How does a binder hold on to a surface where greasy side chains and polar backbone lie beside acidic loops? Nonpolar groups gain from being buried, while polar and charged groups need partners to replace the water they lose. That is the problem our target, a DUF4258 domain-containing protein, sets for a nanobody. Every structure and outcome here comes from comparing computed models of the interface, and none is measured.

Target: MQRVRVTRNARKHRVSKHRIVAAMRHCGVPVIQEDGSLYYQGRDTSGRLTEVVAVEADDGDLIITHAMPKEWKR

Starting nanobody: QVQLVESGGGLVQAGGSLRLSCAASGYSYSLKYMGWFRQAPGKEREGVAAMFRRTNITLYADSVKGRFTISRDKGKNTVYLQMDSLKPEDTATYYCAALGRDPKGMYKYQWGQGTQVTVSS

Folding the sequences together gives this model.
Amino acid sequence: MQRVRVTRNARKHRVSKHRIVAAMRHCGVPVIQEDGSLYYQGRDTSGRLTEVVAVEADDGDLIITHAMPKEWKR
Amino acid sequence: QVQLVESGGGLVQAGGSLRLSCAASGYSYSLKYMGWFRQAPGKEREGVAAMFRRTNITLYADSVKGRFTISRDKGKNTVYLQMDSLKPEDTATYYCAALGRDPKGMYKYQWGQGTQVTVSS
């Protein structure tokens, strides 16, 4: 997997980088959104369904802009 | 306008194999990738495998790695999904997807109507 960097805003739901990477690997195939961002939905190491949004930087790294448990807020 | 036609679905016993194909017609310039998504009843649609057109880079869902193989024909907009060692949890409607850019430069998916894969135990 490409190198992953997590933005400050993406951390607001307290999903650790370890859980983010696990969800992305479990998903494997993101949906590419209209603006070119990558949408992942996969299970983390605890089995919790997690959504992650990334953009690809010019250097090839994945910049995580959003990460949140799917069942957040009931 | 891209039209996608899937074929190859069916009923198979666990451990069996199926090969799906998806032909893109009505050629839209600049297809970025083609691939497969699936949806089981009561579940959200999930990505299974994708292949990027220019680089031939492949992606797989973790649940299918080592069992499924995506490939394509040279010079054609046709992709295949070879599904080996099938399990009951692979039962789903499989949708071909093609990603291209519209005239405004936005990424847009085109979807097939789906083909059913049923894996019995």

Numbering is sequential along each chain, rather than by an antibody scheme. The starting nanobody is our first running best, and each design edits the running best.

## Design 1

Binder Y33 in CDR1 and L99 in CDR3 pack on target I32. Binder Y109, also in CDR3, covers target V31 and I32 and hydrogen-bonds to the I32 backbone. Which way does predicted affinity move with Y33A, L99V and Y109E?

Prediction: Sharply downward. No reliable pose emerges. Shrinking two side chains and charging another probably strips the nonpolar cover from target I32, though we cannot apportion the blame.

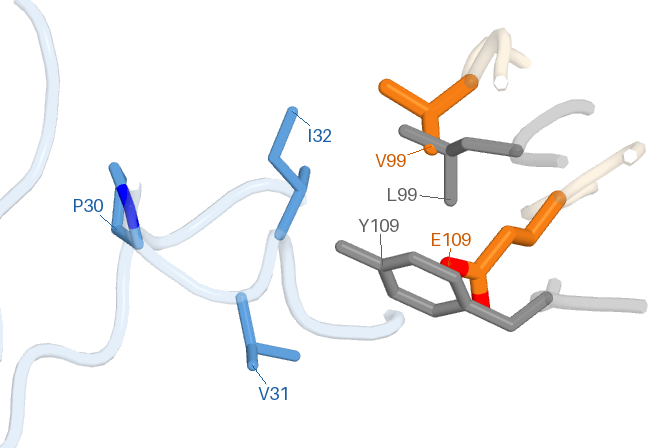
Y109E and L99V near target P30, V31 and I32, with old side chains gray, new ones orange and target residues blue, as in all close-ups. Each close-up shows one of several predicted models, with close polar atoms joined by dashes; the text counts only contacts that most of the models share.

## Design 2

Binder L59 in CDR2 grazes target G28, V29 and P30. In CDR3, L99 meets target I32, while Y107 packs on target I32, E34 and G36 and pairs backbones with E34. Would L59N, L99K and Y107K improve our modelled hit?

Prediction: No, a large setback. The binder cannot be placed with confidence. Lysines might suit the nearby acids, but burying charge against isoleucine is likely costly.

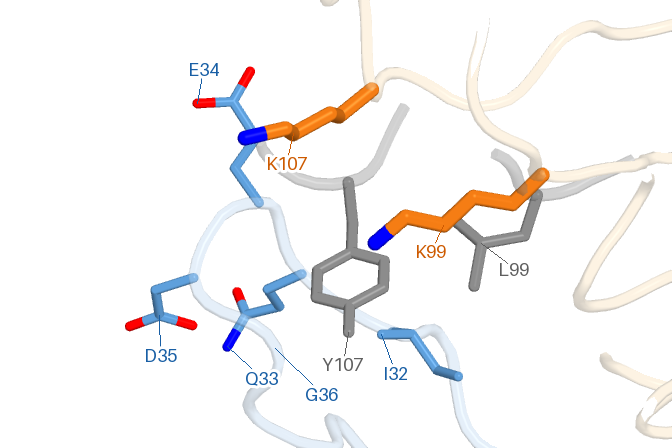
Y107K and L99K laid onto the earlier pose, near target I32, E34 and G36.

## Design 3

Now take L59F alone, where the binder's leucine brushes target G28 to P30. Is predicted binding stronger or weaker?

Prediction: Weaker. The pose becomes uncertain. Phenylalanine is also hydrophobic, so its larger, rigid shape may be the trouble.

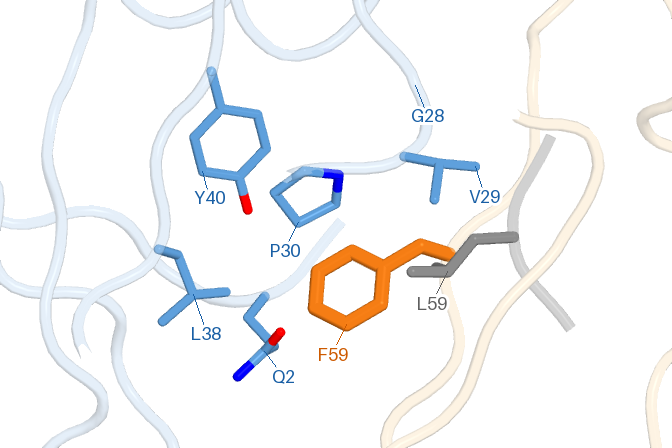
L59F near target G28, V29 and P30.

## Design 4

In the binder's CDR3, M106 touches target E34, Y107 spans target I32, E34 and G36, and Y109 covers target V31 and I32. Where does computed affinity go with M106H, Y107H and Y109W?

Prediction: Far downward. The models settle on no clear arrangement. Both tyrosines give way to other rings, which suggests that aromatic character alone is not enough.

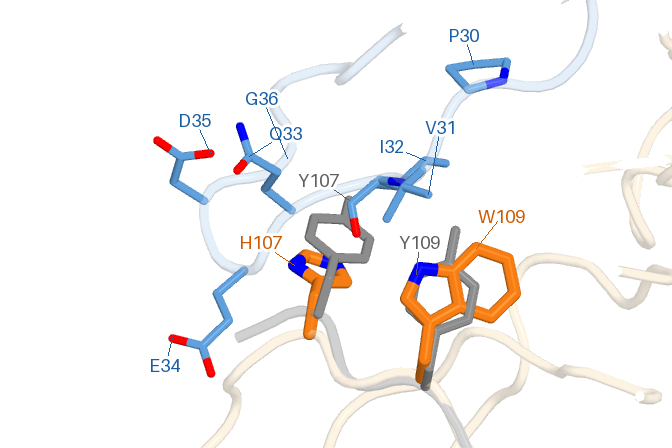
Y109W and Y107H laid onto the earlier pose, along target P30 to G36.

## Design 5

Binder Y33 and Y107 both lean on target I32, and binder M106 on target E34. Is a variant with Y33H, M106S and Y107W expected to improve on the running best?

Prediction: No, a major step back. Its placement is unreliable. Changing ring size and polarity at two neighbours of target I32 could spoil the fit, but no edit is isolated.

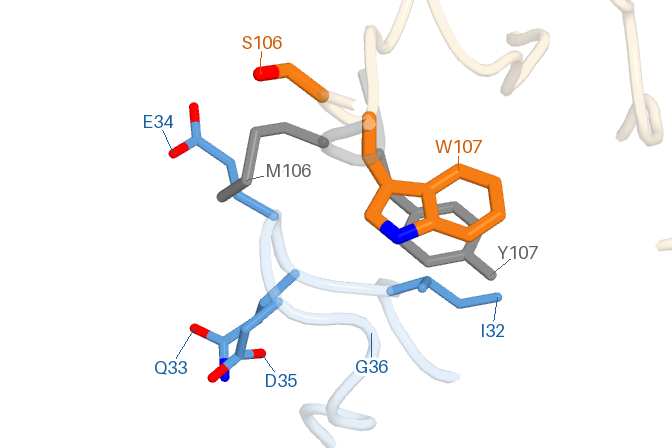
Y107W and M106S laid onto the earlier pose, along target I32 to G36.

## Design 6

Binder F52 in CDR2 has no steady partner, while L99 and Y107 share target I32. Do F52V, L99M and Y107K make modelled binding stronger or weaker?

Prediction: Much weaker. No convincing complex forms. Methionine preserves nonpolar character but changes shape, and without a pose we cannot separate its effect from the others.

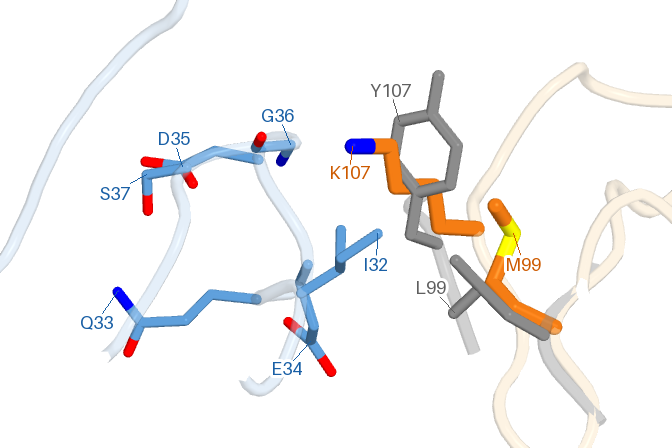
Y107K and L99M laid onto the earlier pose, along target I32 to S37.

## Design 7

Binder A50 in CDR2 just reaches target V29, L99 contacts target I32, and Y109 contacts both V31 and I32. Which direction does predicted affinity take with A50Y, L99F and Y109H?

Prediction: Downward. The docking is again doubtful. The added rings may crowd the interface, and histidine may not reach as far as tyrosine toward the target backbone.

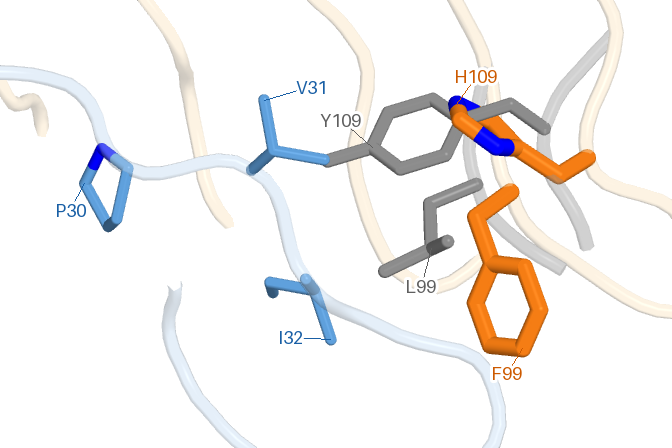
Y109H and L99F laid onto the earlier pose, near target P30, V31 and I32.

## Design 8

Return to binder L59 and its light touch on target G28 to P30. Would L59R give us a better computed hit?

Prediction: No, a setback. Arginine skims target G28 and V29 but misses P30, and binder E44 loses its hydrogen bond to target Q41. This patch offers no charged partner, so together with L59F the result points toward a modest aliphatic side chain.

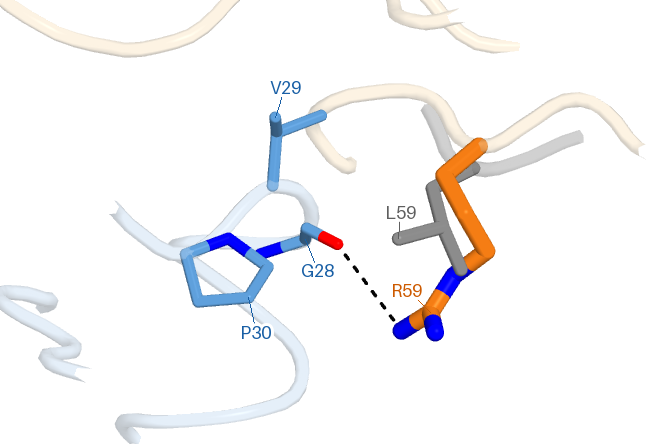
L59R near target G28, V29 and P30.

## Design 9

Binder K108 in CDR3 forms a salt bridge with target E34. Which word fits the predicted binding of K108S, stronger or weaker?

Prediction: Much stronger. K108S is carried forward in a new running best. Serine has no steady contact here, but the pose shifts. Binder Y33 now packs on target P30 and L38 and hydrogen-bonds to the P30 backbone, while binder E44 and D62 release target Q41 and H26. Exposed salt bridges often earn little, and this one may have held the binder in a poorer orientation.

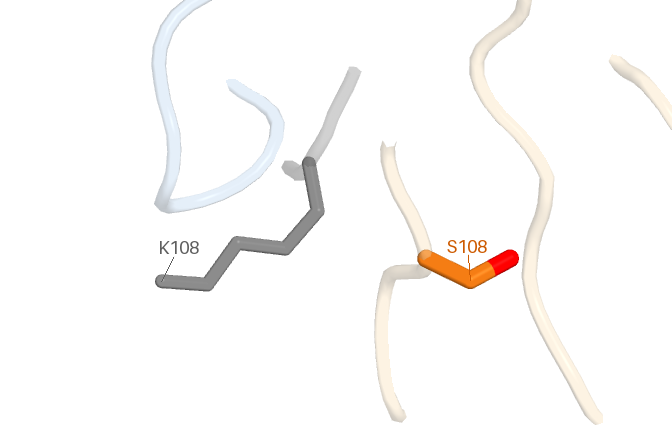
K108S, with the old binder laid onto the new pose and no target residue close enough to draw.

## Design 10

In the running best, binder I57 in CDR2 packs against target Q2. How does modelled affinity move with I57N?

Prediction: Steeply downward. The pose loses its definition. Asparagine is similar in size but polar, so nonpolar packing at the target's N-terminus probably matters.

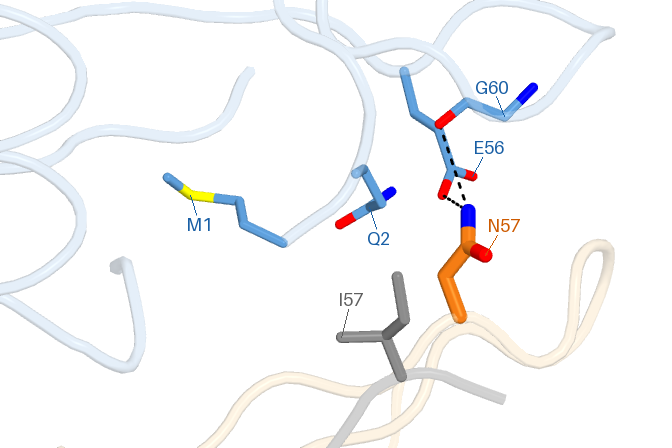
I57N near target M1, Q2, E56 and G60.

## Design 11

Binder L99 now touches target I32 and G36. Should we expect L99V to improve our hit?

Prediction: No, a severe setback. Valine keeps only target I32, and the pose shifts. Binder M106 and Y107 return to target E34, but binder Y33 loses its packing on target P30 and L38, and binder F37 loses target V29. Leucine's extra reach seems to help seat the whole hydrophobic face.

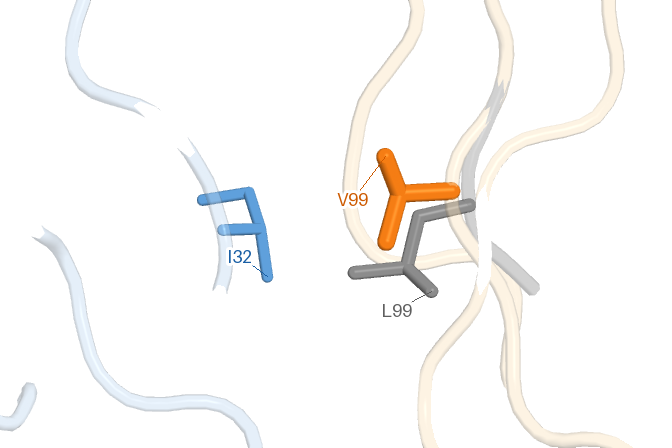
L99V beside target I32, with the old binder laid onto the new pose.

## Design 12

Binder K32 in CDR1 lies against target E56. Does K32R strengthen or weaken predicted binding?

Prediction: Neither; about equal. Arginine forms salt bridges with target E56 and D58 and a hydrogen bond to the A57 backbone. Binder I57 gains target M1, while binder F52 loses target E56. The cost of shedding water may cancel the new bonds, and the edit is not kept.

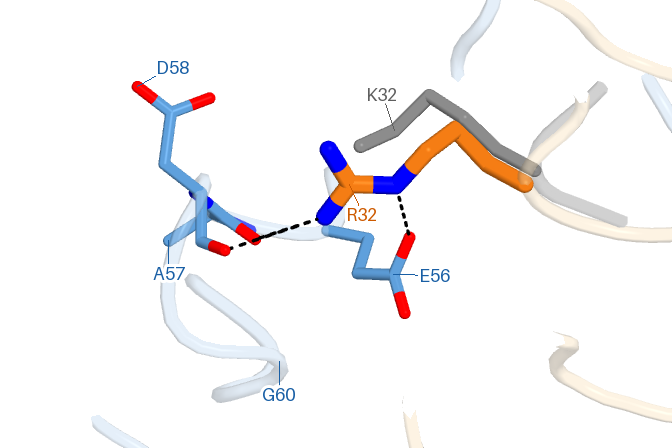
K32R near target E56, A57 and D58.

## Design 13

Binder K32 rests on target E56, I57 on target Q2, and Y107 now on target D35 and G36. Which way does computed affinity go with K32R, I57N and Y107K?

Prediction: A long way down. Binder R32 bonds to target D58 and the A57 backbone, N57 still meets target Q2, and K107 hardly reaches target D35. Binder R54 loses its hydrogen bond to the target's D59 backbone. I57N is the likeliest cause, given its effect alone.

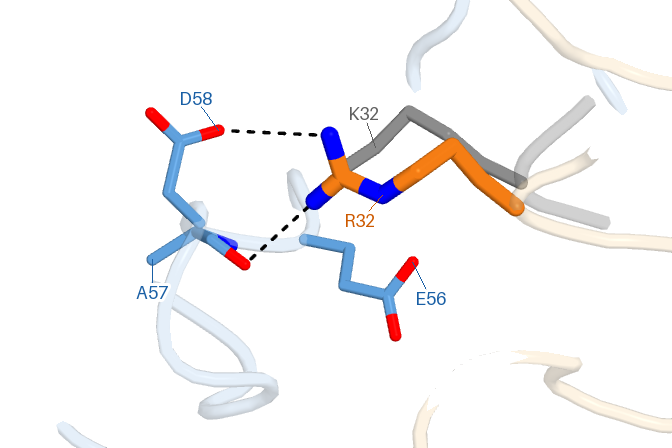
K32R beside target E56, A57 and D58.

## Design 14

Binder R54 in CDR2 packs on target D58 and D59 and hydrogen-bonds to their backbone. Binder R101 in CDR3 forms a salt bridge with target D58, and I57 touches target Q2. Would R54V, I57N and R101Q be a predicted improvement?

Prediction: No, a heavy loss. No dependable pose remains. Removing both arginines may loosen the acidic loop, but I57N alone could account for the result.

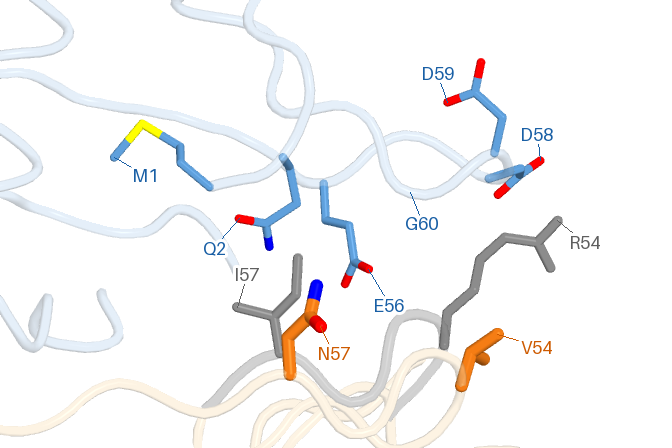
R54V and I57N laid onto the earlier pose, near target M1, Q2, D58 and D59.

## Design 15

Binder Y33 packs on target P30, I32 and L38 and hydrogen-bonds to the P30 backbone. Is modelled binding stronger or weaker with Y33R?

Prediction: Far weaker. The binder has no clear placement. Arginine can donate hydrogen bonds, but its charge probably suits this greasy patch much less than a tyrosine ring does.

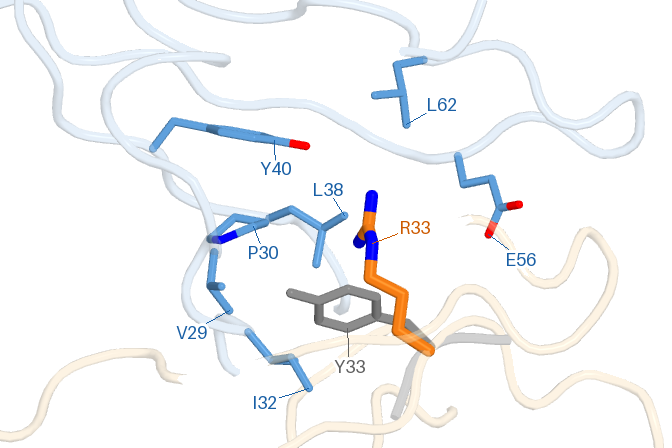
Y33R laid onto the earlier pose, near target P30, I32 and L38.

## Design 16

Binder K32 touches target E56, R54 holds target D58 and D59, and Y107 lies on target D35 and G36. Where does predicted affinity move with K32R, R54V and Y107K?

Prediction: Upward. All three edits enter the new running best. Binder R32 forms a salt bridge with target E56 and hydrogen bonds to the backbone of target A57 and D58. Binder V54 packs on target G60, and K107 has no lasting contact. Binder T55 gains target Q2 and G60, and binder I57 gains target M1. Perhaps valine lets CDR2 settle closer while R32 takes over the acidic loop, but the credit belongs to the combination.

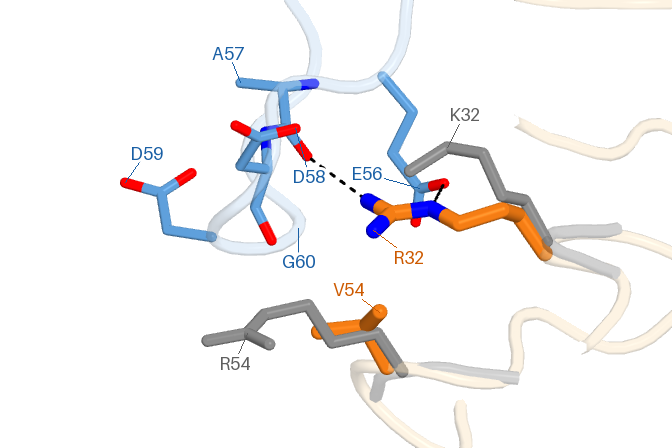
R54V and K32R along target E56 to G60.

## Design 17

Binder Y33 holds target P30, I32 and L38, I57 covers target M1 and Q2, and L99 spans target I32, G36 and L38. Would Y33L, I57N and L99V improve the computed hit?

Prediction: No, a deep setback. Binder L33 keeps only target I32, N57 loses target M1, and V99 loses target L38. Binder R32 also gives up its salt bridge and its bonds to the target's A57 and D58 backbone. New contacts, from binder R32 to the target's E56 backbone, F37 to I32 and K107 to D35, apparently cannot make up for the thinner packing.

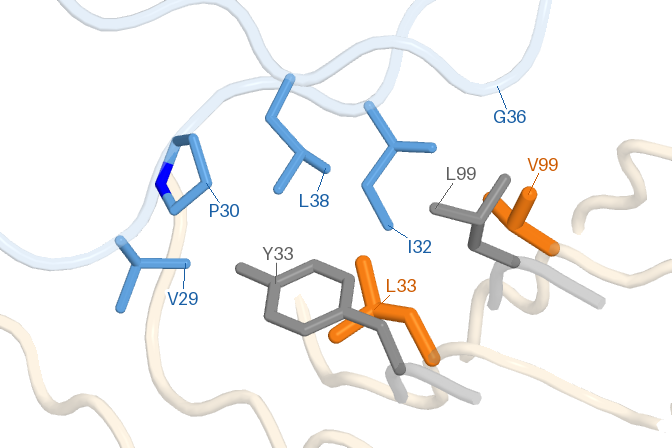
Y33L and L99V near target P30, I32, G36 and L38.

## What this target wants

The overall best is design 16, which carries K32R, R54V, Y107K and K108S. It has a confidently modelled interface and is predicted to bind far better than the start.

Final nanobody: QVQLVESGGGLVQAGGSLRLSCAASGYSYSLRYMGWFRQAPGKEREGVAAMFRVTNITLYADSVKGRFTISRDKGKNTVYLQMDSLKPEDTATYYCAALGRDPKGMKSYQWGQGTQVTVSS

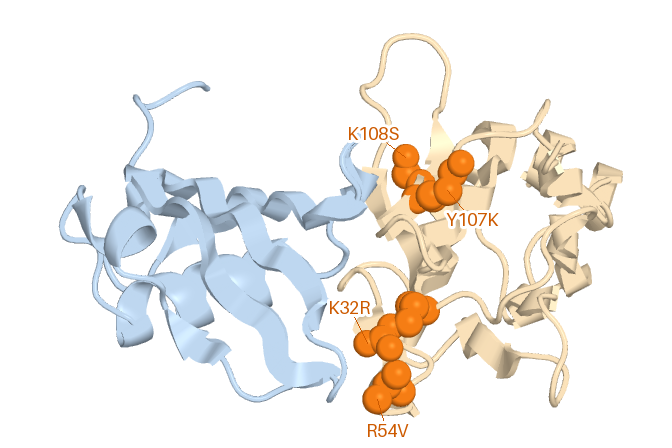
The final complex, with the target pale blue, the binder pale orange and side chains that differ from the start as orange spheres.

The predictions favor a closely fitted nonpolar face over target V29 to I32 and L38. Binder Y33 supplies a ring and a hydrogen bond to the target backbone, L99 supplies aliphatic reach, and L59 suits the target's G28 to P30 edge. Binder I57 provides nonpolar cover for target M1 and Q2, with V54 and T55 alongside on target G60. Binder F37 packs on target V29 to V31, and F52 on target Q2, L38 and L62, though neither is tested alone.

Positive charge appears best placed at the target's E56 to D58 loop, where binder R32 and R101 meet both acids and backbone, although K32R alone brings no gain. At binder position 108 the models prefer a small serine, which in the final design hydrogen-bonds to the target's E34 backbone, over a salt-bridging lysine.

The predictions discourage arginine at binder positions 33 and 59, a bulky ring at 59, a polar residue at 57 and a shorter side chain at 99. They also caution against valuing a salt bridge for its own sake, since how the whole binder sits seems to matter more.